The binder covers a patch on a winged helix-turn-helix transcriptional regulator from Devosiaceae, where a helix bearing serines and histidines lies beside a pair of strands and their connecting loop. Arginines and a lysine give the patch positive charge.

Target sequence: MALPEEHTIQLIAETYKLLGDPTRLRVLLTCLEGPIAVGDIAKTTGASQSLVSHHLRLLRAARLVRGTRRNKQVFYQAADDHIARILADMIAHAMEEHDLHDDDLAEPKTDEASSQV

Starting binder, an 84-residue minibinder: QSEEDARVIAEFHRFLRALARNDRKAMEFLRRRLPDYSEAELREMLRKIQSAAGSDAAFDNLDDGEFPIWELLDDPAAMEAFLQ

This is the structural model for those sequences.
């Protein structure tokens, strides 16, 4: 399989740099359950509305979220399903490494740790 | 990084104070930036900004219900142009 073009590689790398900020990541993860308004994102993440709006601007410029205006409010959600799936897989991977002890292998049906949070 | 975030928020608060100090210039900016809003709605938004202008904490707690005050961060170039 051939590597993507250099432009595509650079775009992917910049996306991961944006995800490296824990507050911005919390904002993005909240939008995965969107559509959601800035005030509700602030309540969920514990960040001020000013700070949430700053991070949403960066996330929208990177095409990780999109805003939809409805009745003069803007609601945010993941830009597409690709981002949601990547983040779900990253969460599952992180939780799977934590779960690789013997007692974690007893029940395959306990895979809720991999997909839920 | 948290220092950069604080700087961005401080610059936004400075912009909001500038809006609060010159009604005519502020209304021209808001009409251009938010063309879907009526004159009465924009004046109410400006009134809320003016009421909060006494403290940074008041700006951080502005109601985001019907007024997209935080969308103004989406165009940094427009904010810079207003401040000049």
């Amino acid at each position: 399989m051939a590597l993507p073009e250099e432009h595509t590689i650079q775009l992917i790398a910049e996306t991961y740099k944006l995800l490296g900020d824990p507050t911005r990541l919390r904002v993005l993860l909240t939008c995965l359950e969107g559509p959601i308004a800035v005030g509700d994102i602030a309540k969920t993440t514990g960040a001020s509305q000013s700070l949430v709006s700053h991070h949403l601007r960066l996330l929208r410029a990177a095409r990780l979220v999109r805003g939809t205006r409805r009745n003069k409010q803007v609601f945010y959600q993941a830009a597409d399903d690709h981002i949601a799936r990547i983040l779900a897989d990253m969460i599952a991977h992180a939780m799977e490494e934590h779960d690789l002890h013997d007692d974690d292998l007893a029940e395959p049906k306990t895979d809720e740790a991999s997909s839920q949070v | 990084q948290s220092e950069e975030d604080a700087r961005v928020i401080a610059e936004f608060h400075r912009f909001l104070r500038a809006l609060a100090r010159n009604d005519r210039k502020a209304m021209e900016f808001l009409r251009r930036r938010l063309p879907d809003y009526s004159e009465a709605e924009l004046r109410e938004m400006l009134r809320k900004i003016q009421s909060a202008a006494g403290s940074d904490a008041a700006f951080d707690n502005l109601d985001d219900g019907e007024f997209p005050i935080w969308e103004l961060l989406d165009d940094p170039a427009a904010m810079e142009a207003f401040l000049q």

At the start, the binder's first helix rests against the target's Ser50, Leu51 and His54, while its fourth helix and loops reach Gln49, Ser53, Arg60, Arg69 and Lys72. All structures and binding changes here are computed, and none is confirmed by measurement. Each candidate is built on the running best, and its mutations are kept only if it takes that place.

## Candidate 1

Where histidine 13 to phenylalanine and tyrosine 37 to phenylalanine are made, predicted affinity climbs. In the binder's first helix, Phe13 packs against the target's Ser50, which histidine only grazed. Loop residue Phe37 keeps tyrosine's packing on the target's Lys72 but, lacking the hydroxyl, loses the hydrogen bond to its backbone. Closer packing at position 13 may outweigh that loss, though neither mutation is tested alone. Both carry forward.

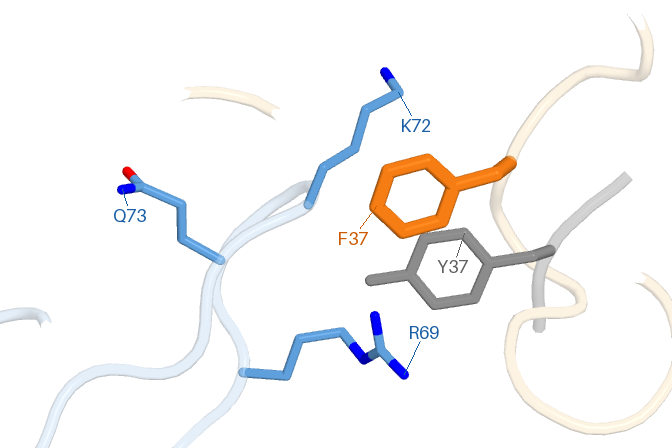
Tyrosine 37 to phenylalanine near the target's Arg69, Lys72 and Gln73, with the old side chain gray, the new one orange and target residues blue. Only one of the repeated predictions is pictured each time, with dashes for its possible hydrogen bonds; the text goes by what most predictions agree on, which may be fewer bonds.

## Candidate 2

Aspartate 63 to phenylalanine makes the binder bind about the same in the prediction. This loop position goes from no steady contact to packing on the target's Gln49, Ser50 and Ser53. However, the binder's Leu62 and Trp70 lose their hydrogen bonds to Gln49, so gains and losses may cancel. Asp63 stays.

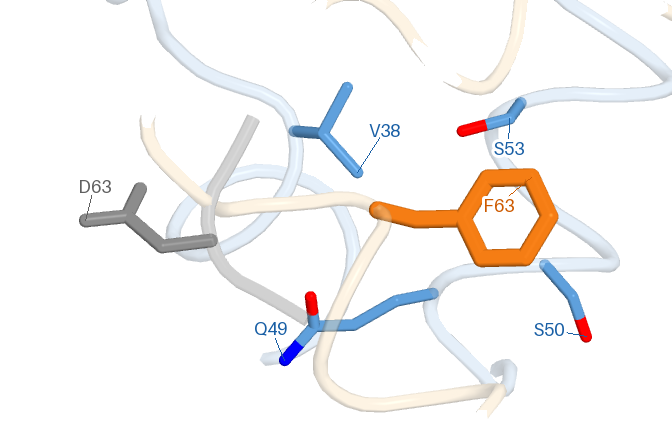
Aspartate 63 to phenylalanine near the target's Gln49, Ser50 and Ser53, with the old binder laid onto the new pose.

## Candidate 3

If leucine 62 to asparagine and aspartate 63 to glutamate are tested, they should come out far behind the running best. The binder's Leu62 had a backbone hydrogen bond to the target's Gln49, while Asp63 had no steady partner. The variant cannot be placed reliably. Asparagine could make the same backbone bond, so the contacts leave the drop unexplained.

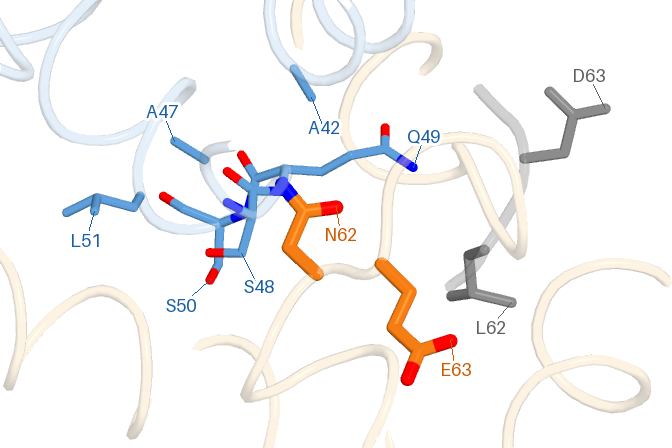
Leucine 62 to asparagine and aspartate 63 to glutamate, overlaid on the earlier pose near the target's Ser48, Gln49 and Ser50.

## Candidate 4

With aspartate 5 to threonine and aspartate 60 to isoleucine, modelled affinity slips. The binder's Asp5, in the first helix, had hydrogen-bonded to the target's His54, and Asp60, in the fourth, to Ser50. No dependable pose emerges. Isoleucine's side chain cannot hydrogen-bond and threonine is uncharged, so either anchor may be compromised.

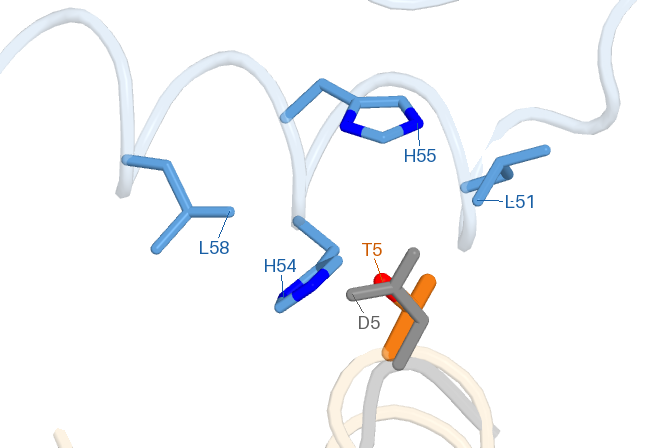
Aspartate 5 to threonine, overlaid on the earlier pose near the target's Leu51, His54 and His55.

## Candidate 5

Leucine 73 to glutamine is predicted to make the binder bind better. In this binder loop, leucine packed on the target's Ser53 and His54. Glutamine keeps the Ser53 packing and adds a hydrogen bond to it, suggesting that this polar spot suits an amide better than a hydrocarbon. This becomes the running best.

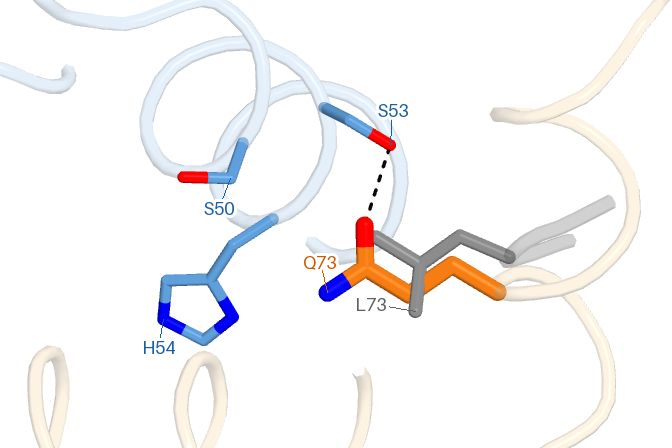
Leucine 73 to glutamine beside the target's Ser50, Ser53 and His54.

## Candidate 6

Phenylalanine 37 to glutamate with glutamate 66 to aspartate is expected to finish far behind the running best. The binder's Glu37 forms a salt bridge with the target's Arg69, replacing the ring's packing on Arg69 and Lys72. Loop position 66 only brushes Lys72 either way. Covering the hydrocarbon stems of these basic residues may matter more than pairing with a charge, though the mutations are not separated.

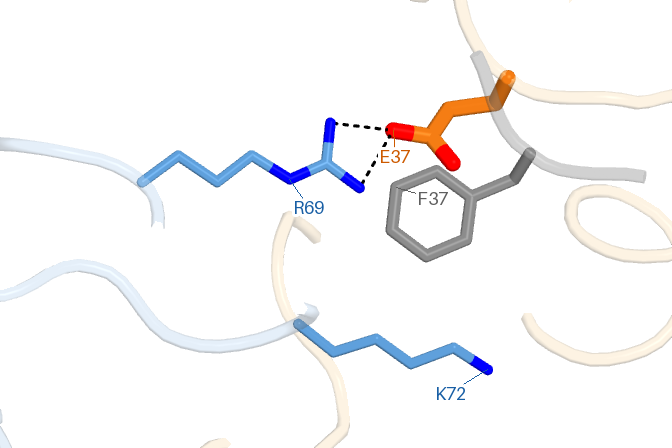
Phenylalanine 37 to glutamate beside the target's Arg69 and Lys72.

## Candidate 7

Where aspartate 5 to alanine and glutamate 71 to serine are made, computed affinity falls sharply. The binder adopts a different pose, with Ala5 on the target's Ala61 instead of Leu51 and His54. Loop residue Ser71 only skims the target's Arg69 and Val74, where glutamate had a salt bridge and packing, respectively. The shorter side chains may no longer hold the original placement.

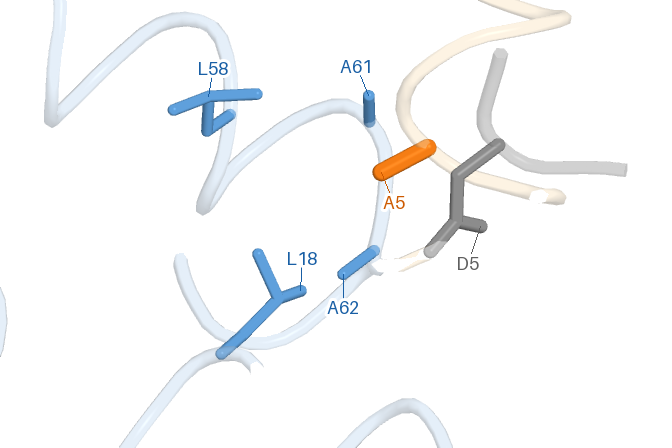
Aspartate 5 to alanine near the target's Leu58, Ala61 and Ala62, with the old binder laid onto the new pose.

## Candidate 8

Aspartate 5 to serine and glutamate 71 to tryptophan make the binder bind far worse in the model. Its placement becomes uncertain. The acids that met the target's His54 and Arg69 are again removed together, and a bulky ring at position 71 does not rescue the pair.

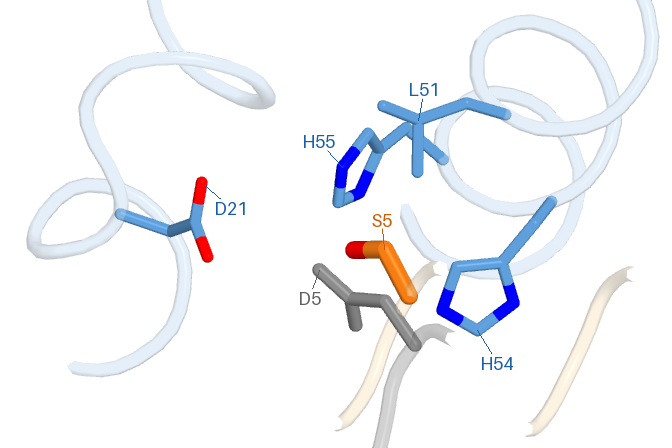
Aspartate 5 to serine, overlaid on the earlier pose near the target's Asp21, Leu51 and His54.

## Candidate 9

If aspartate 5 to asparagine and tryptophan 70 to phenylalanine are tested, they should trail the running best. The binder's loop residue Trp70 had packed on the target's Val38, Gln49, Ser50 and Ser53 and hydrogen-bonded to Gln49. In a different pose, Phe70 lies on the target's Ser53, Arg57 and Arg60, and Asn5 on Ala61 and Ala62. Both mutations look conservative, but one removes a charge and the other a hydrogen-bond donor, and either could matter.

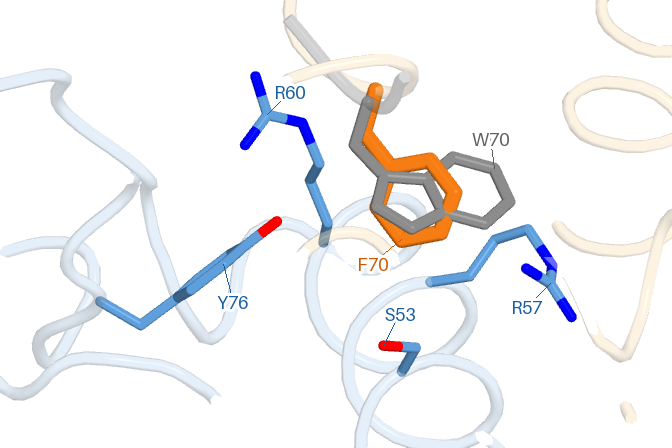
Tryptophan 70 to phenylalanine near the target's Ser53, Arg57 and Arg60, with the old binder laid onto the new pose.

## Candidate 10

With tryptophan 70 to isoleucine, predicted affinity drops steeply. Isoleucine packs on the target's Ser53, Leu56 and Tyr76, giving up Val38, Gln49 and Ser50. The binder's Asp60 and Leu62 also lose backbone hydrogen bonds to Gln49, and Glu71 loses its salt bridge. This lone mutation suggests that tryptophan's broad ring and NH group support the surrounding interface in a way hydrophobicity alone cannot.

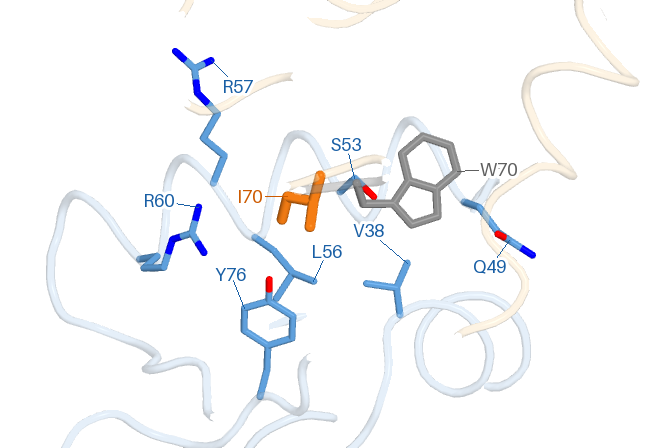
Tryptophan 70 to isoleucine among the target's Val38, Gln49, Ser53, Leu56 and Tyr76.

## Candidate 11

Isoleucine 9 to asparagine and glutamine 73 to leucine are predicted to make the binder bind far worse. No trustworthy pose is found. The binder's Ile9, in the first helix, had packed on the target's Ser50 and Leu51, and its Gln73 had bonded to Ser53. This variant differs from candidate 1 only at position 9, so the loss of a pose points to asparagine, probably a poor partner for Leu51.

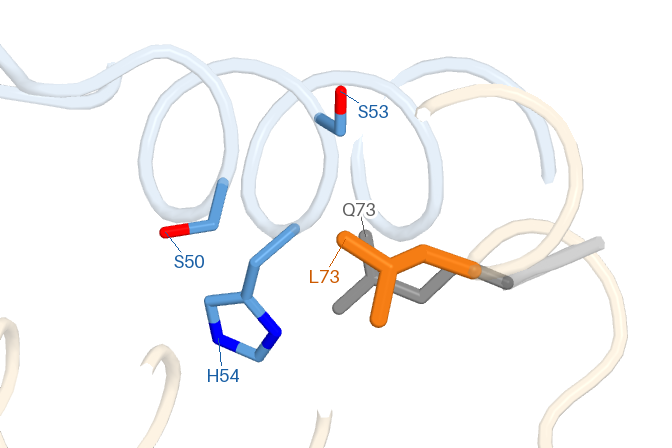
Glutamine 73 to leucine near the target's Ser50, Ser53 and His54.

## Candidate 12

Leucine 34 to tyrosine with proline 68 to threonine should land far behind the running best. These binder loop residues had only slight contact with the target's Arg69 and Lys72, respectively, and the variant's position is unresolved. The contacts offer no explanation, though removing proline may loosen the loop.

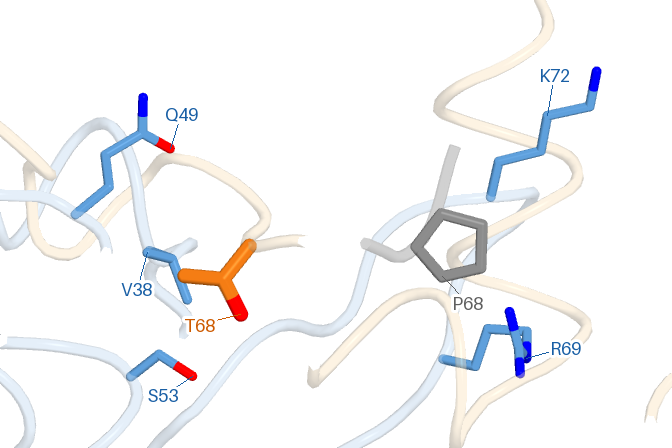
Proline 68 to threonine, overlaid on the earlier pose near the target's Val38, Arg69 and Lys72.

## Candidate 13

Where aspartate 64 to leucine and proline 68 to tyrosine are made, modelled affinity plunges. The binder's Tyr68 gains packing and hydrogen bonds around the target's Lys72 and Gln73. Its loop neighbour Leu64, however, loses aspartate's hydrogen bonds to the target's Gln73 and the backbone of Val38 and Gly39. The pose shifts and the binder's Trp70 loses its bond to Gln49, so the new contacts may come at the expense of more useful ones.

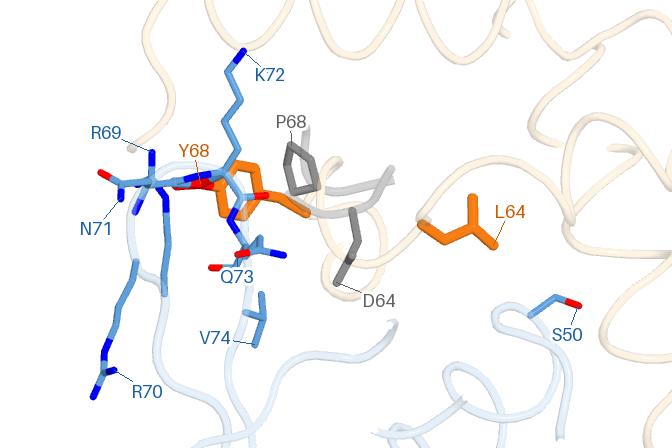
Proline 68 to tyrosine and aspartate 64 to leucine near the target's Arg69, Lys72, Gln73 and Val74.

## Candidate 14

Aspartate 5 to tyrosine and leucine 62 to tryptophan make the binder bind far worse, as computed. The original residues had hydrogen-bonded to the target's His54 and Gln49, respectively, and the variant has no convincing placement. Large rings may crowd these sites, although small replacements at position 5 also accompany losses.

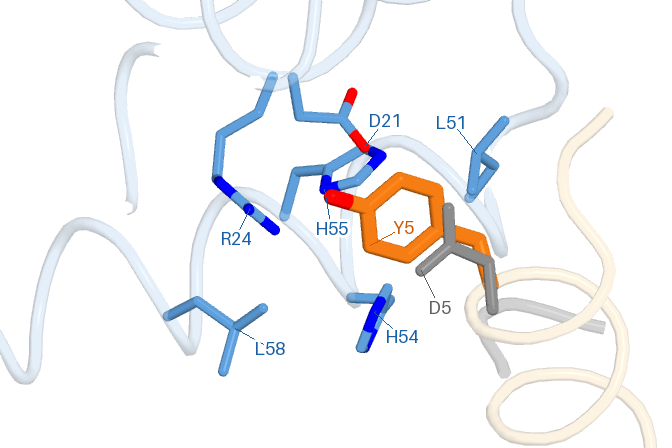
Aspartate 5 to tyrosine, overlaid on the earlier pose near the target's Asp21, Leu51 and His54.

## Candidate 15

If glutamine 1 to serine and asparagine 61 to threonine are tested, they should come out about level with the running best. The binder's first residue has no steady contact before or after, and position 61, in the fourth helix, still only grazes the target's Gln49. Both appear peripheral, and some packing is lost elsewhere without evident cost. Neither mutation is kept.

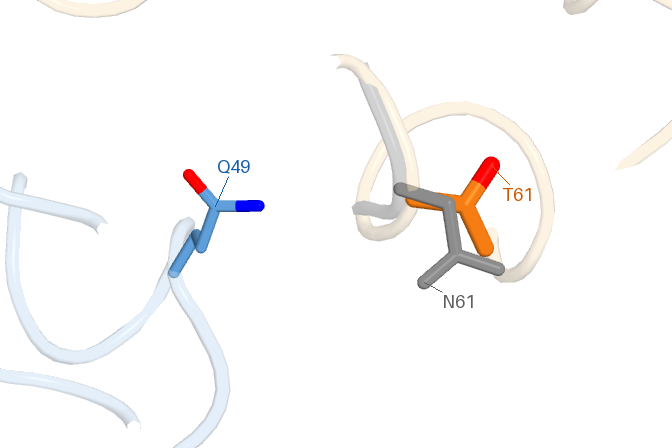
Asparagine 61 to threonine beside the target's Gln49.

## Candidate 16

With valine 8 to alanine and glutamine 73 to glycine, predicted affinity rises. Ala8, in the binder's first helix, withdraws from valine's packing on the target's His54. Gly73 trades the Ser53 contacts for a backbone hydrogen bond to the target's Arg57. The binder's Glu66 gains a backbone bond with the target's Gln73 and Phe67 packs on Lys72, while the binder's Glu41 and Glu71 lose salt bridges. Less bulk may let the loop settle, but the credit cannot be divided. Both mutations carry forward.

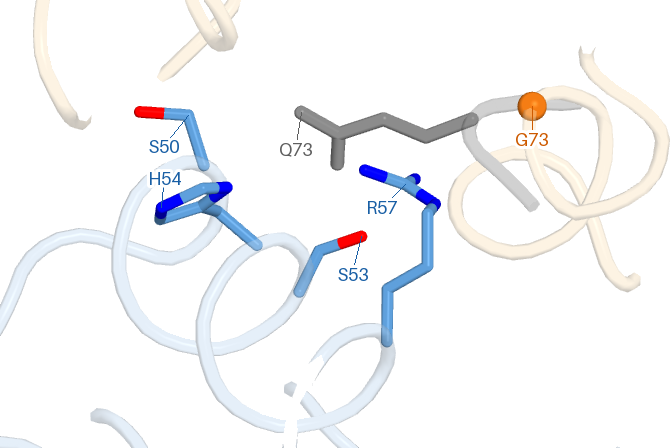
Glutamine 73 to glycine near the target's Ser53, His54 and Arg57.

## Candidate 17

Phenylalanine 37 to leucine and glutamate 71 to glutamine are expected to make the binder bind far worse. The binder's Leu37 scarcely reaches the target's Arg69, where the ring had covered Arg69 and Lys72. Gln71 keeps its packing on the target's Val74 but loses the packing and hydrogen bond with Tyr76. The binder's Gly73 and Asp74 also let go of Arg57. Losing either the ring or the charge could be responsible.

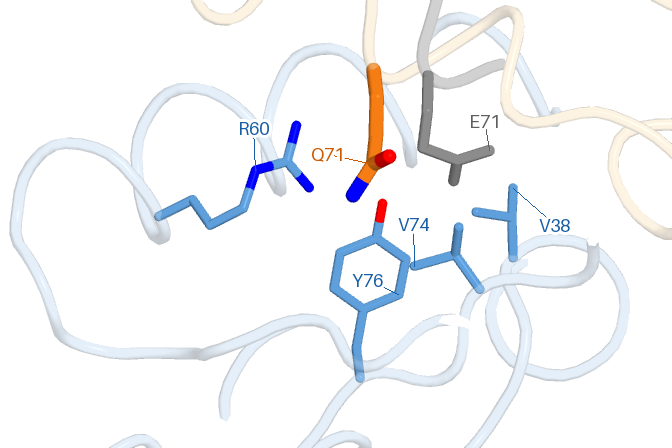
Glutamate 71 to glutamine near the target's Arg60, Val74 and Tyr76.

## What the target wants

The overall best is candidate 16, which carries Ala8, Phe13, Phe37 and Gly73. It has a confidently modelled interface and is predicted to bind far better than the start.

Final binder: QSEEDARAIAEFFRFLRALARNDRKAMEFLRRRLPDFSEAELREMLRKIQSAAGSDAAFDNLDDGEFPIWELGDDPAAMEAFLQ

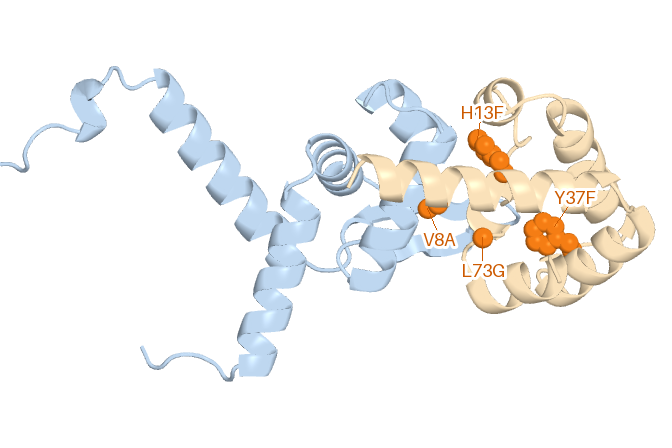
The final complex, with the target pale blue, the binder pale orange and side chains that differ from the start as orange spheres.

The clearest predicted preferences are for tryptophan at binder position 70, packing around the target's Gln49 and hydrogen-bonding to it, and for nonpolar isoleucine at 9, against Ser50 and Leu51. Paired mutations also favor phenylalanine at 13, on the target's Ser50, and at 37, across Arg69 and Lys72. At binder position 73, glutamine is favored over leucine, and glycine does better still when accompanied by Ala8.

The favored design keeps acids at specific sites: Asp5 meets the target's His54, Asp60 meets Ser50, Glu71 meets Tyr76, and Asp74 meets Arg57 and Arg60. Every replacement at 5, 60 or 71 accompanies a predicted loss, though always alongside another mutation. That includes position 5 despite its proximity to the target's like-charged Asp21.

The predictions argue against shrinking the binder's Trp70, making Ile9 polar and, less certainly, replacing Leu62 or Pro68. They also caution against trading established packing or hydrogen bonds for a new salt bridge or aromatic contact.